# Fitting a nanobody to an ABM domain-containing protein

The surface this nanobody covers on its target, an ABM domain-containing protein, spans helices and strands. It combines a cluster of aromatic side chains with acidic residues and arginines.

Target sequence: MYVIVWEYEVRAGAAAAFERLYGADGGWAALFRRHPGYLGTELLGDAQAPGRYLTIDRWRSPAEYQACLAAARADYATLDAEGDALTLHERCLGRFRAPD

Starting nanobody: QLQLQESGPGLVKPSETLSLTCTVSGGKVSGRFAFWGWIRQPPGKGLEWIGHIDEFGDTKYNPSLENRVTISVDTSKNQFSLKLSSVTAADTAVYYCARSYDEEEMRSASYVDYRGQGTLVTVSS

The two are predicted to dock like this:
Amino acid sequence: MYVIVWEYEVRAGAAAAFERLYGADGGWAALFRRHPGYLGTELLGDAQAPGRYLTIDRWRSPAEYQACLAAARADYATLDAEGDALTLHERCLGRFRAPD
Amino acid sequence: QLQLQESGPGLVKPSETLSLTCTVSGGKVSGRFAFWGWIRQPPGKGLEWIGHIDEFGDTKYNPSLENRVTISVDTSKNQFSLKLSSVTAADTAVYYCARSYDEEEMRSASYVDYRGQGTLVTVSS
Repeated sequence: MYVIVWEYEVRAGAAAAFERLYGADGGWAALFRRHPGYLGTELLGDAQAPGRYLTIDRWRSPAEYQACLAAARADYATLDAEGDALTLHERCLGRFRAPD
Repeated sequence: QLQLQESGPGLVKPSETLSLTCTVSGGKVSGRFAFWGWIRQPPGKGLEWIGHIDEFGDTKYNPSLENRVTISVDTSKNQFSLKLSSVTAADTAVYYCARSYDEEEMRSASYVDYRGQGTLVTVSS
């Protein structure tokens, strides 16, 4: 299992829209679900820092993750623009493998 | 709408370092699913991939240039940059910054999702 963790700082007043887009039933998850190897996304809000979030994206393999990026480029650009408007900062915290 | 704009000196002396900056607008340089790269076209020649940096901060460089190339990101200014050291007249080219969602397309230099207008850099004594 291949896991990617992203950190976000969400703009004031944008939390509801961010949660709709980045949550497990949102636009990103809907896009990824159309591609092989997507296992799901968790959205976590920081209990002590309002506006700070993590996403935990789970994939079967790194190759399937990369194939999704290549295949979904047009749909990706639309969602990326929507997400960019909602956040002040975003960054990858890391890429992880689940031990067997 | 994502836009890329190159900036930097158009004239560089031999043996000096070519330094270019790409300013990203309408998107975040630290965002998901990105290969941010530099491509050049010498006069009368095809496009040549110089290198790129991915969303995780990992760099890859054209083996023919790798000893002279540094690509870096400045998230606070929403920019990424190229430094090419020890330039010669052979490094005269139009330089483009680019973004792709596909590493192989970036590396081929022939097809990227976004590309700047290009900036001519002349290496002249």

All structures and binding changes here are computational predictions, not measurements. Residues are numbered sequentially along each chain, not by an antibody scheme. Each candidate makes replacements in the binding loops (CDR1, CDR2 and CDR3) of the working design, the best nanobody so far.

## CDR1 and CDR3 across the target's face

In CDR1, Phe33 rests against target Trp28, Phe32, Tyr65, Leu69 and Tyr76. In CDR3, Glu105 forms a salt bridge with target Arg73. Is predicted binding preserved, improved or reduced following Phe33Gly/Glu105Asp?

Result: Improved, and this becomes the working design. Gly33 only grazes the target, while Asp105 keeps the salt bridge. Binder Arg32 gains packing against target Tyr76, and binder Glu55 against target Tyr65. Removing the ring may let these residues settle closer, though neither replacement is tested alone.

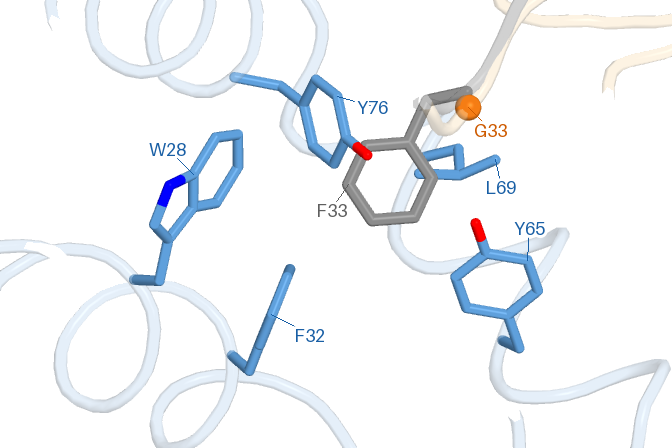
Phe33Gly near target Trp28, Phe32, Tyr65, Leu69 and Tyr76, with the old side chain gray, the new orange and target residues blue. In every panel, a dashed line is a polar contact in that particular model; the text goes by what most predictions agree on, which may be fewer bonds.

Binder Gly31 lightly brushes target Trp6 and Glu90. Relative to the working design, is Gly31Thr predicted to bind more tightly or more loosely?

Result: More tightly, and Thr31 is carried forward. Its contacts remain faint, now including target Asp80. Binder Arg32 shifts its packing from target Tyr76 to Phe32, binder Glu55 gains a hydrogen bond to target Trp6, and binder Asp113 loses its salt bridge to target Arg73. The benefit may be indirect, through the loop's shape.

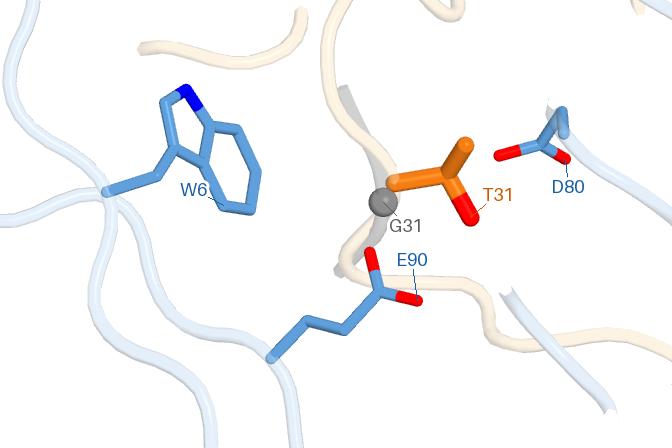
Gly31Thr beside target Trp6, Asp80 and Glu90.

CDR1's Lys28 forms a salt bridge with target Asp84, hydrogen-bonds to Asp84 and Thr87, and lies against Leu88, His89 and Glu90. CDR3's Glu103 skims target Gln66. Does Lys28His/Glu103Ala improve predicted recognition?

Result: No, it worsens, and the working design stands. His28 keeps much of the packing and the bonds to target Thr87 but loses the salt bridge, and Ala103 makes no lasting contact. A shorter, mostly neutral histidine probably suits this acidic patch less well, although Ala103 may contribute.

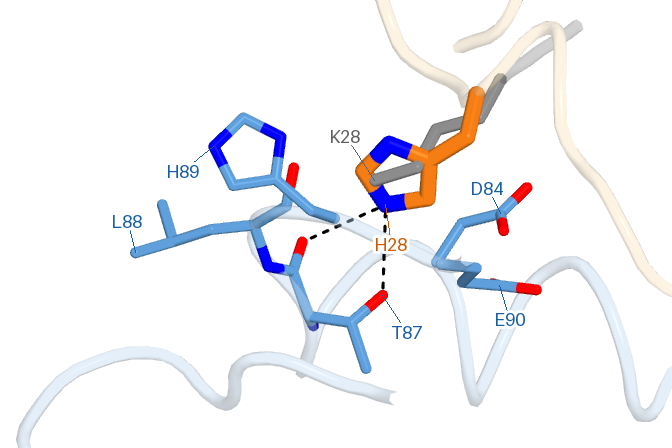
Lys28His beside target Asp84, Thr87, Leu88, His89 and Glu90.

## The strands around target Trp6 and Arg95

CDR2's Phe56 lies against target Ile4, Cys92 and Arg95. CDR3's Asp102 touches target Ala70 and pairs with Arg73. Is Phe56Gln/Asp102Leu tolerated without loss of predicted affinity?

Result: No, the loss is large, and the candidate is dropped. It cannot be placed reliably on the target, so its contacts are unknown. Losing the ring, the charge pair or both could be responsible.

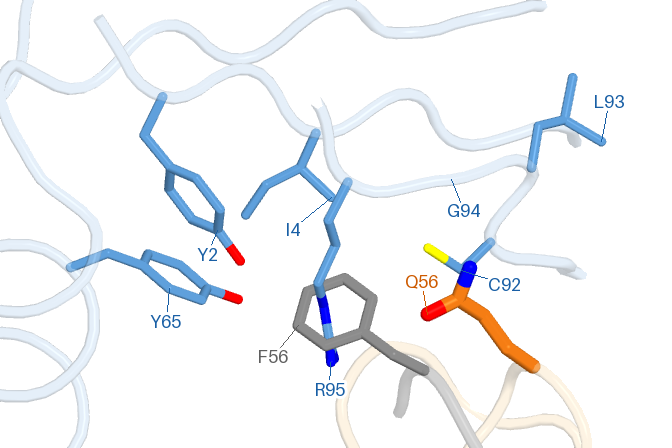
Phe56Gln near target Ile4, Cys92 and Arg95.

Binder Thr31 grazes target Trp6, Asp80 and Glu90, while CDR2's Glu55 packs and hydrogen-bonds with target Trp6 and Tyr65. How is Thr31Ser/Glu55Gly predicted to fare against the working design?

Result: Far worse, so neither replacement is kept. No dependable binding arrangement emerges. Glycine removes the side chain that meets both target rings, plausibly a greater cost than threonine's lost methyl group.

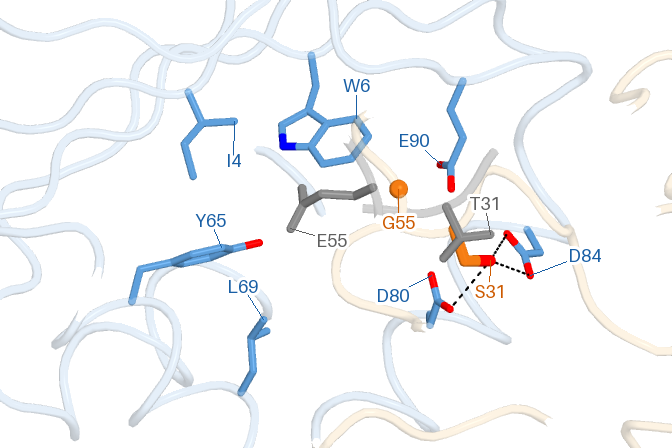
Thr31Ser/Glu55Gly with target Trp6, Tyr65, Asp80 and Glu90.

Binder Arg32 nestles against target Trp6, Trp28 and Phe32 and pairs with Asp57, while its backbone hydrogen-bonds to target Tyr76. Is predicted binding preserved, improved or reduced following Arg32Gly?

Result: Greatly reduced, so Arg32 stays. This replacement alone leaves the nanobody's placement uncertain. Arginine probably fits because it can both lie along aromatic rings and deliver a positive charge to the aspartate.

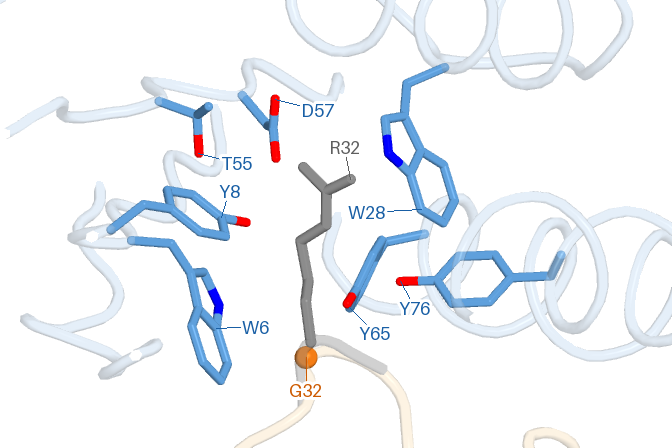
Arg32Gly, laid onto the earlier design's pose, near target Trp6, Trp28, Asp57 and Tyr76.

Binder Phe56 covers target Ile4, Cys92 and Arg95, and binder Asp102 meets target Ala70 and Arg73. Is Phe56Gln/Asp102Phe expected to be a tighter or a looser binder than the working design?

Result: Much looser, and it is set aside. The modelled complex is unreliable. A ring at binder position 102 apparently cannot make up for what the two replacements remove.

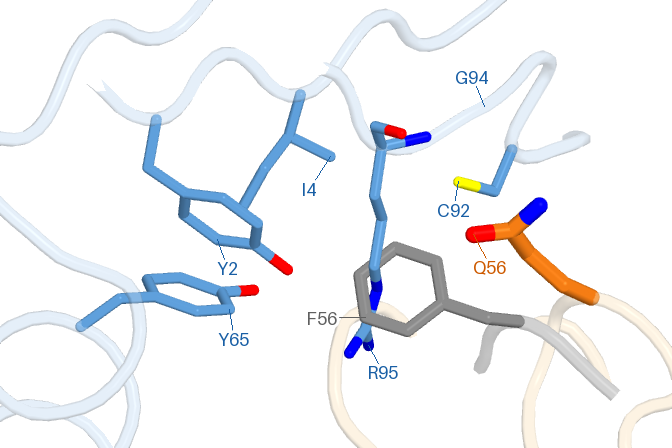
Phe56Gln beside target Ile4, Tyr65, Cys92 and Arg95.

## Along the target's helices

Binder Gly33 sits just within reach of target Tyr65, Leu69 and Tyr76, and binder Phe35 leans on target Gln66. Does Gly33Phe/Phe35Tyr improve predicted recognition?

Result: No, it worsens sharply, and both are discarded. There is no trustworthy structure to inspect. Added bulk in CDR1 may be the cause, but the new ring and new hydroxyl cannot be judged separately.

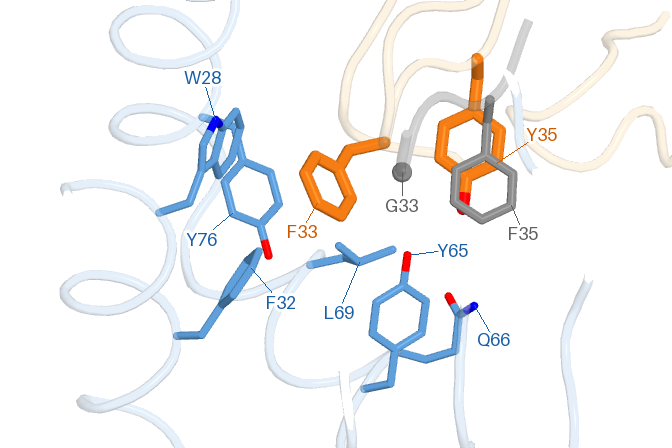
Gly33Phe/Phe35Tyr with target Trp28, Phe32, Tyr65, Gln66, Leu69 and Tyr76.

Binder Gly33 skims those same helical residues, while binder Asp105 pairs with target Arg73. Is Gly33Phe/Asp105Leu tolerated without loss of predicted affinity?

Result: No, it falls steeply, and the working design stands. Phe33 regains its contacts in the aromatic cluster, but binder Arg32 loses its hold on target Phe32 and Tyr76 and meets Tyr8 and Tyr22 instead. Binder Glu55 loses its hydrogen bond to target Trp6, and Leu105 touches target Arg73 without a salt bridge. The ring may gain packing at its neighbours' expense, and the missing charge may add to the cost.

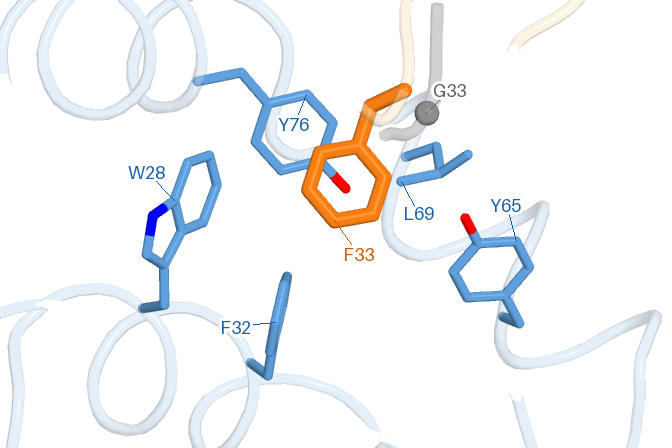
Gly33Phe among target Trp28, Phe32, Tyr65, Leu69 and Tyr76.

Binder Phe35 rests on target Gln66, which binder Glu103 only brushes. How is Phe35Trp/Glu103Arg predicted to fare against the working design?

Result: Far worse, and it is not kept. With no reliable placement, contacts cannot explain the drop. A larger ring could crowd the interface, or the reversed charge could disturb CDR3 near target Arg73.

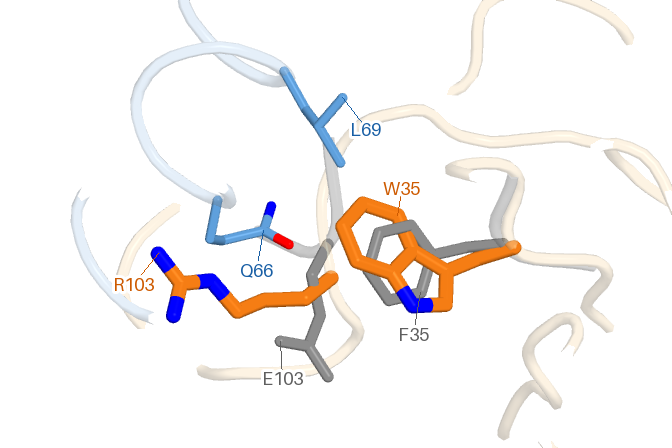
Phe35Trp/Glu103Arg, laid onto the earlier design's pose, near target Gln66 and Leu69.

CDR1's Gly27 makes glancing contact with target Asp84. Is predicted binding preserved, improved or reduced following Gly27Lys?

Result: Greatly reduced, so Gly27 stays. Despite the nearby acid, lysine yields no convincing complex. The loop may need glycine's small size or its unusual backbone angles.

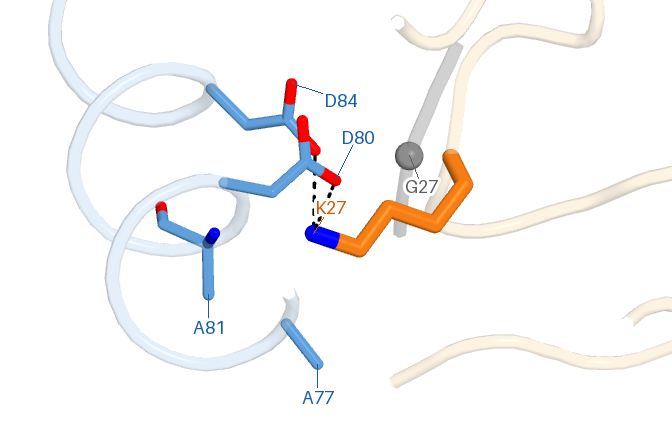
Gly27Lys near target Ala77, Asp80, Ala81 and Asp84.

CDR3's Tyr101 lies on target Tyr76 and Ala77 and hydrogen-bonds to Asp80, while binder Phe56 contacts target Ile4, Cys92 and Arg95. Is Phe56Asp/Tyr101Pro predicted to bind more tightly or more loosely than the working design?

Result: Far more loosely, and it is dropped. Its position on the target is unresolved. Both aromatic side chains are gone, and proline may also distort CDR3.

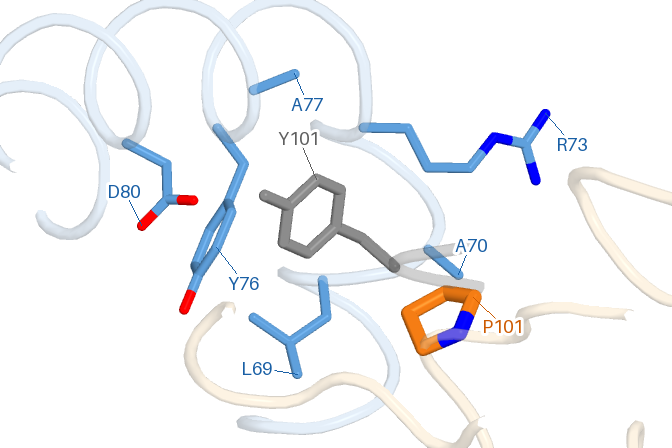
Tyr101Pro beside target Arg73, Tyr76, Ala77 and Asp80.

Binder Gly33 grazes target Tyr65, Leu69 and Tyr76, and binder Glu55 bonds to target Trp6 and Tyr65. Does Gly33Phe/Glu55Gly improve predicted recognition?

Result: No, it becomes much worse, and neither is kept. Phe33 again enters the aromatic cluster, while Gly55 scarcely reaches target Trp6 and Cys92. Binder Thr31 gains a hydrogen bond to target Asp80, but binder Lys28 loses its salt bridge to target Asp84. Restoring Phe33 has now fared badly with three different partners, which suggests, without isolating it, that the ring is a liability.

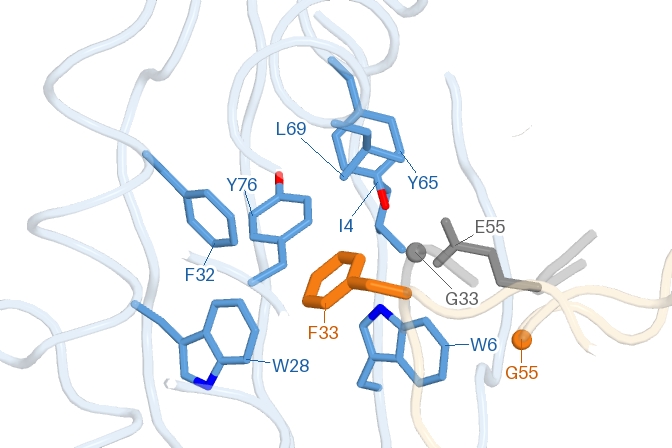
Gly33Phe/Glu55Gly with target Trp6, Trp28, Phe32, Tyr65 and Tyr76.

## The patches around target Asp84 and Cys92

Binder Lys28 engages target Asp84 and Thr87 through Glu90, and binder Phe56 covers target Ile4, Cys92 and Arg95. Is Lys28Tyr/Phe56Glu tolerated without loss of predicted affinity?

Result: No, the loss is severe, and the working design stands. No credible arrangement is found. Removing a positive charge from the acidic patch and adding a charge at a packing site could each hurt.

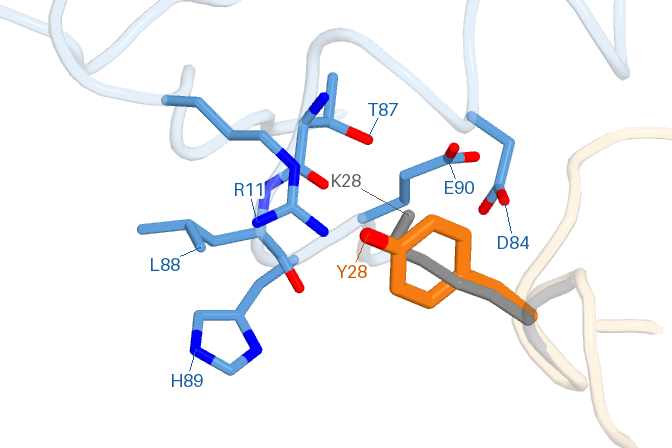
Lys28Tyr, laid onto the earlier design's pose, near target Asp84, Thr87, Leu88 and Glu90.

Phe56Asp on its own puts an acid where the binder's ring meets target Ile4, Cys92 and Arg95. How is it predicted to fare against the working design?

Result: Far worse, so Phe56 stays. The binding geometry becomes uncertain. Any attraction to target Arg95 seems unable to replace the ring's packing.

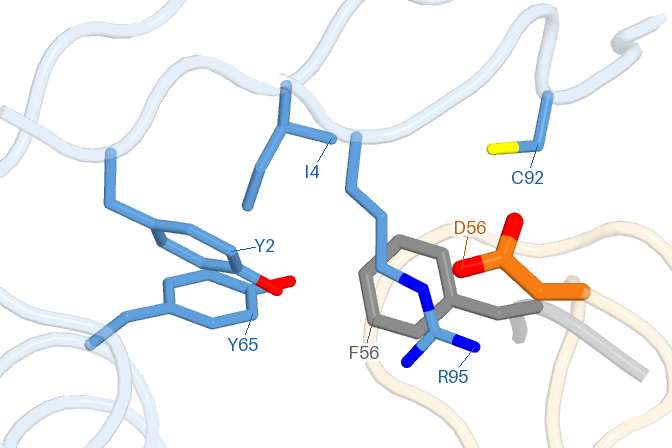
Phe56Asp, laid onto the earlier design's pose, near target Ile4, Cys92 and Arg95.

Phe56Val offers those same target residues a smaller hydrophobic side chain. Is predicted binding preserved, improved or reduced?

Result: Greatly reduced, and Phe56 again stays. This candidate also lacks a dependable placement. Hydrophobicity alone appears insufficient, and the ring's reach and flat face probably matter.

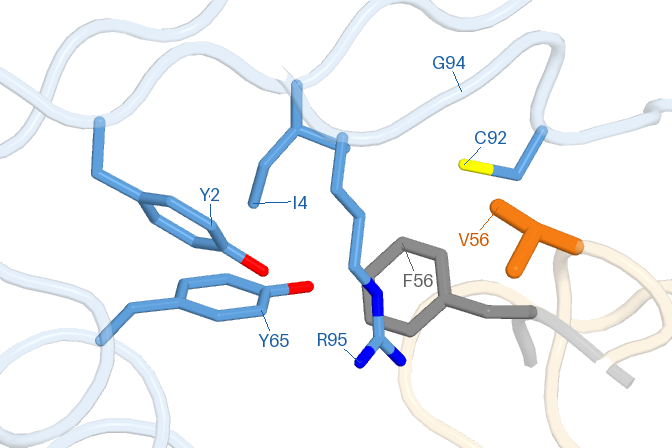
Phe56Val beside target Ile4, Cys92 and Arg95.

Binder Thr31 brushes target Trp6, Asp80 and Glu90, and binder Glu55 packs and hydrogen-bonds with target Trp6 and Tyr65. Is Thr31Arg/Glu55Asp expected to be a tighter or a looser binder than the working design?

Result: Tighter, and both are carried forward. Arg31 forms salt bridges with target Asp80, Asp84 and Glu90 and hydrogen-bonds to the Asp80 backbone. Asp55 keeps only the packing against target Trp6, while binder Asp54 gains a salt bridge with target Arg95. A long, positive side chain among these acids plausibly outweighs the lost hydrogen bonds, though neither replacement is isolated.

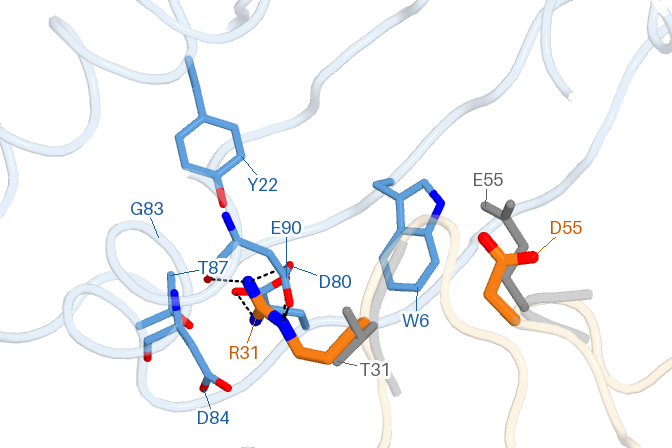
Thr31Arg/Glu55Asp with target Trp6, Asp80, Asp84 and Glu90.

## The whole interface

The best design overall carries Gly31Arg/Phe33Gly/Glu55Asp/Glu105Asp relative to the start. It is predicted to bind far better than the starting nanobody, with moderate confidence in the modelled interface.

Final nanobody: QLQLQESGPGLVKPSETLSLTCTVSGGKVSRRGAFWGWIRQPPGKGLEWIGHIDDFGDTKYNPSLENRVTISVDTSKNQFSLKLSSVTAADTAVYYCARSYDEEDMRSASYVDYRGQGTLVTVSS

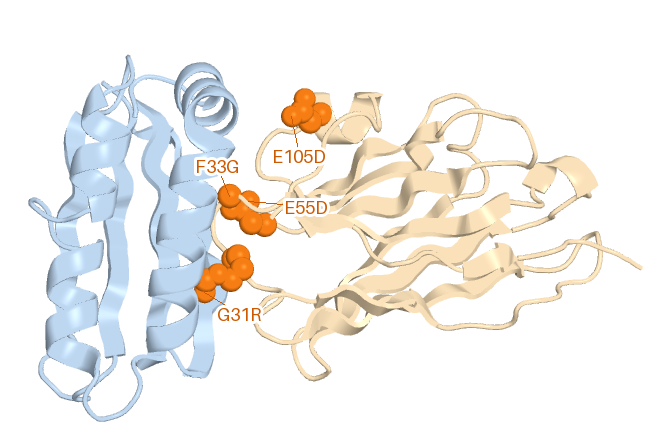
The final complex, with the target pale blue, the binder pale orange and side chains that differ from the start as orange spheres.

In CDR1, the predictions favor long, positive side chains: Lys28 at target Asp84, Arg31 among target Asp80, Asp84 and Glu90, and Arg32 between the target's aromatic rings and Asp57. They also favor glycine at binder position 27 and, on the evidence of paired replacements, at 33.

In CDR2, they favor the ring of Phe56 against target Cys92 and Arg95, with binder Asp54 and Asp58 pairing with that arginine and an acidic residue at binder position 55 resting on target Trp6. In CDR3, the favored design places Asp102 and Asp105 at target Arg73, and Arg99 and Tyr101 at target Asp80, though none of these is tested alone.

The clearest changes to avoid in the binder are stripping the Arg32 side chain, making Phe56 small or acidic, and putting lysine at 27. Paired replacements also caution against phenylalanine at 33, larger side chains at 35, glycine at 55, and giving up the positive charge at 28.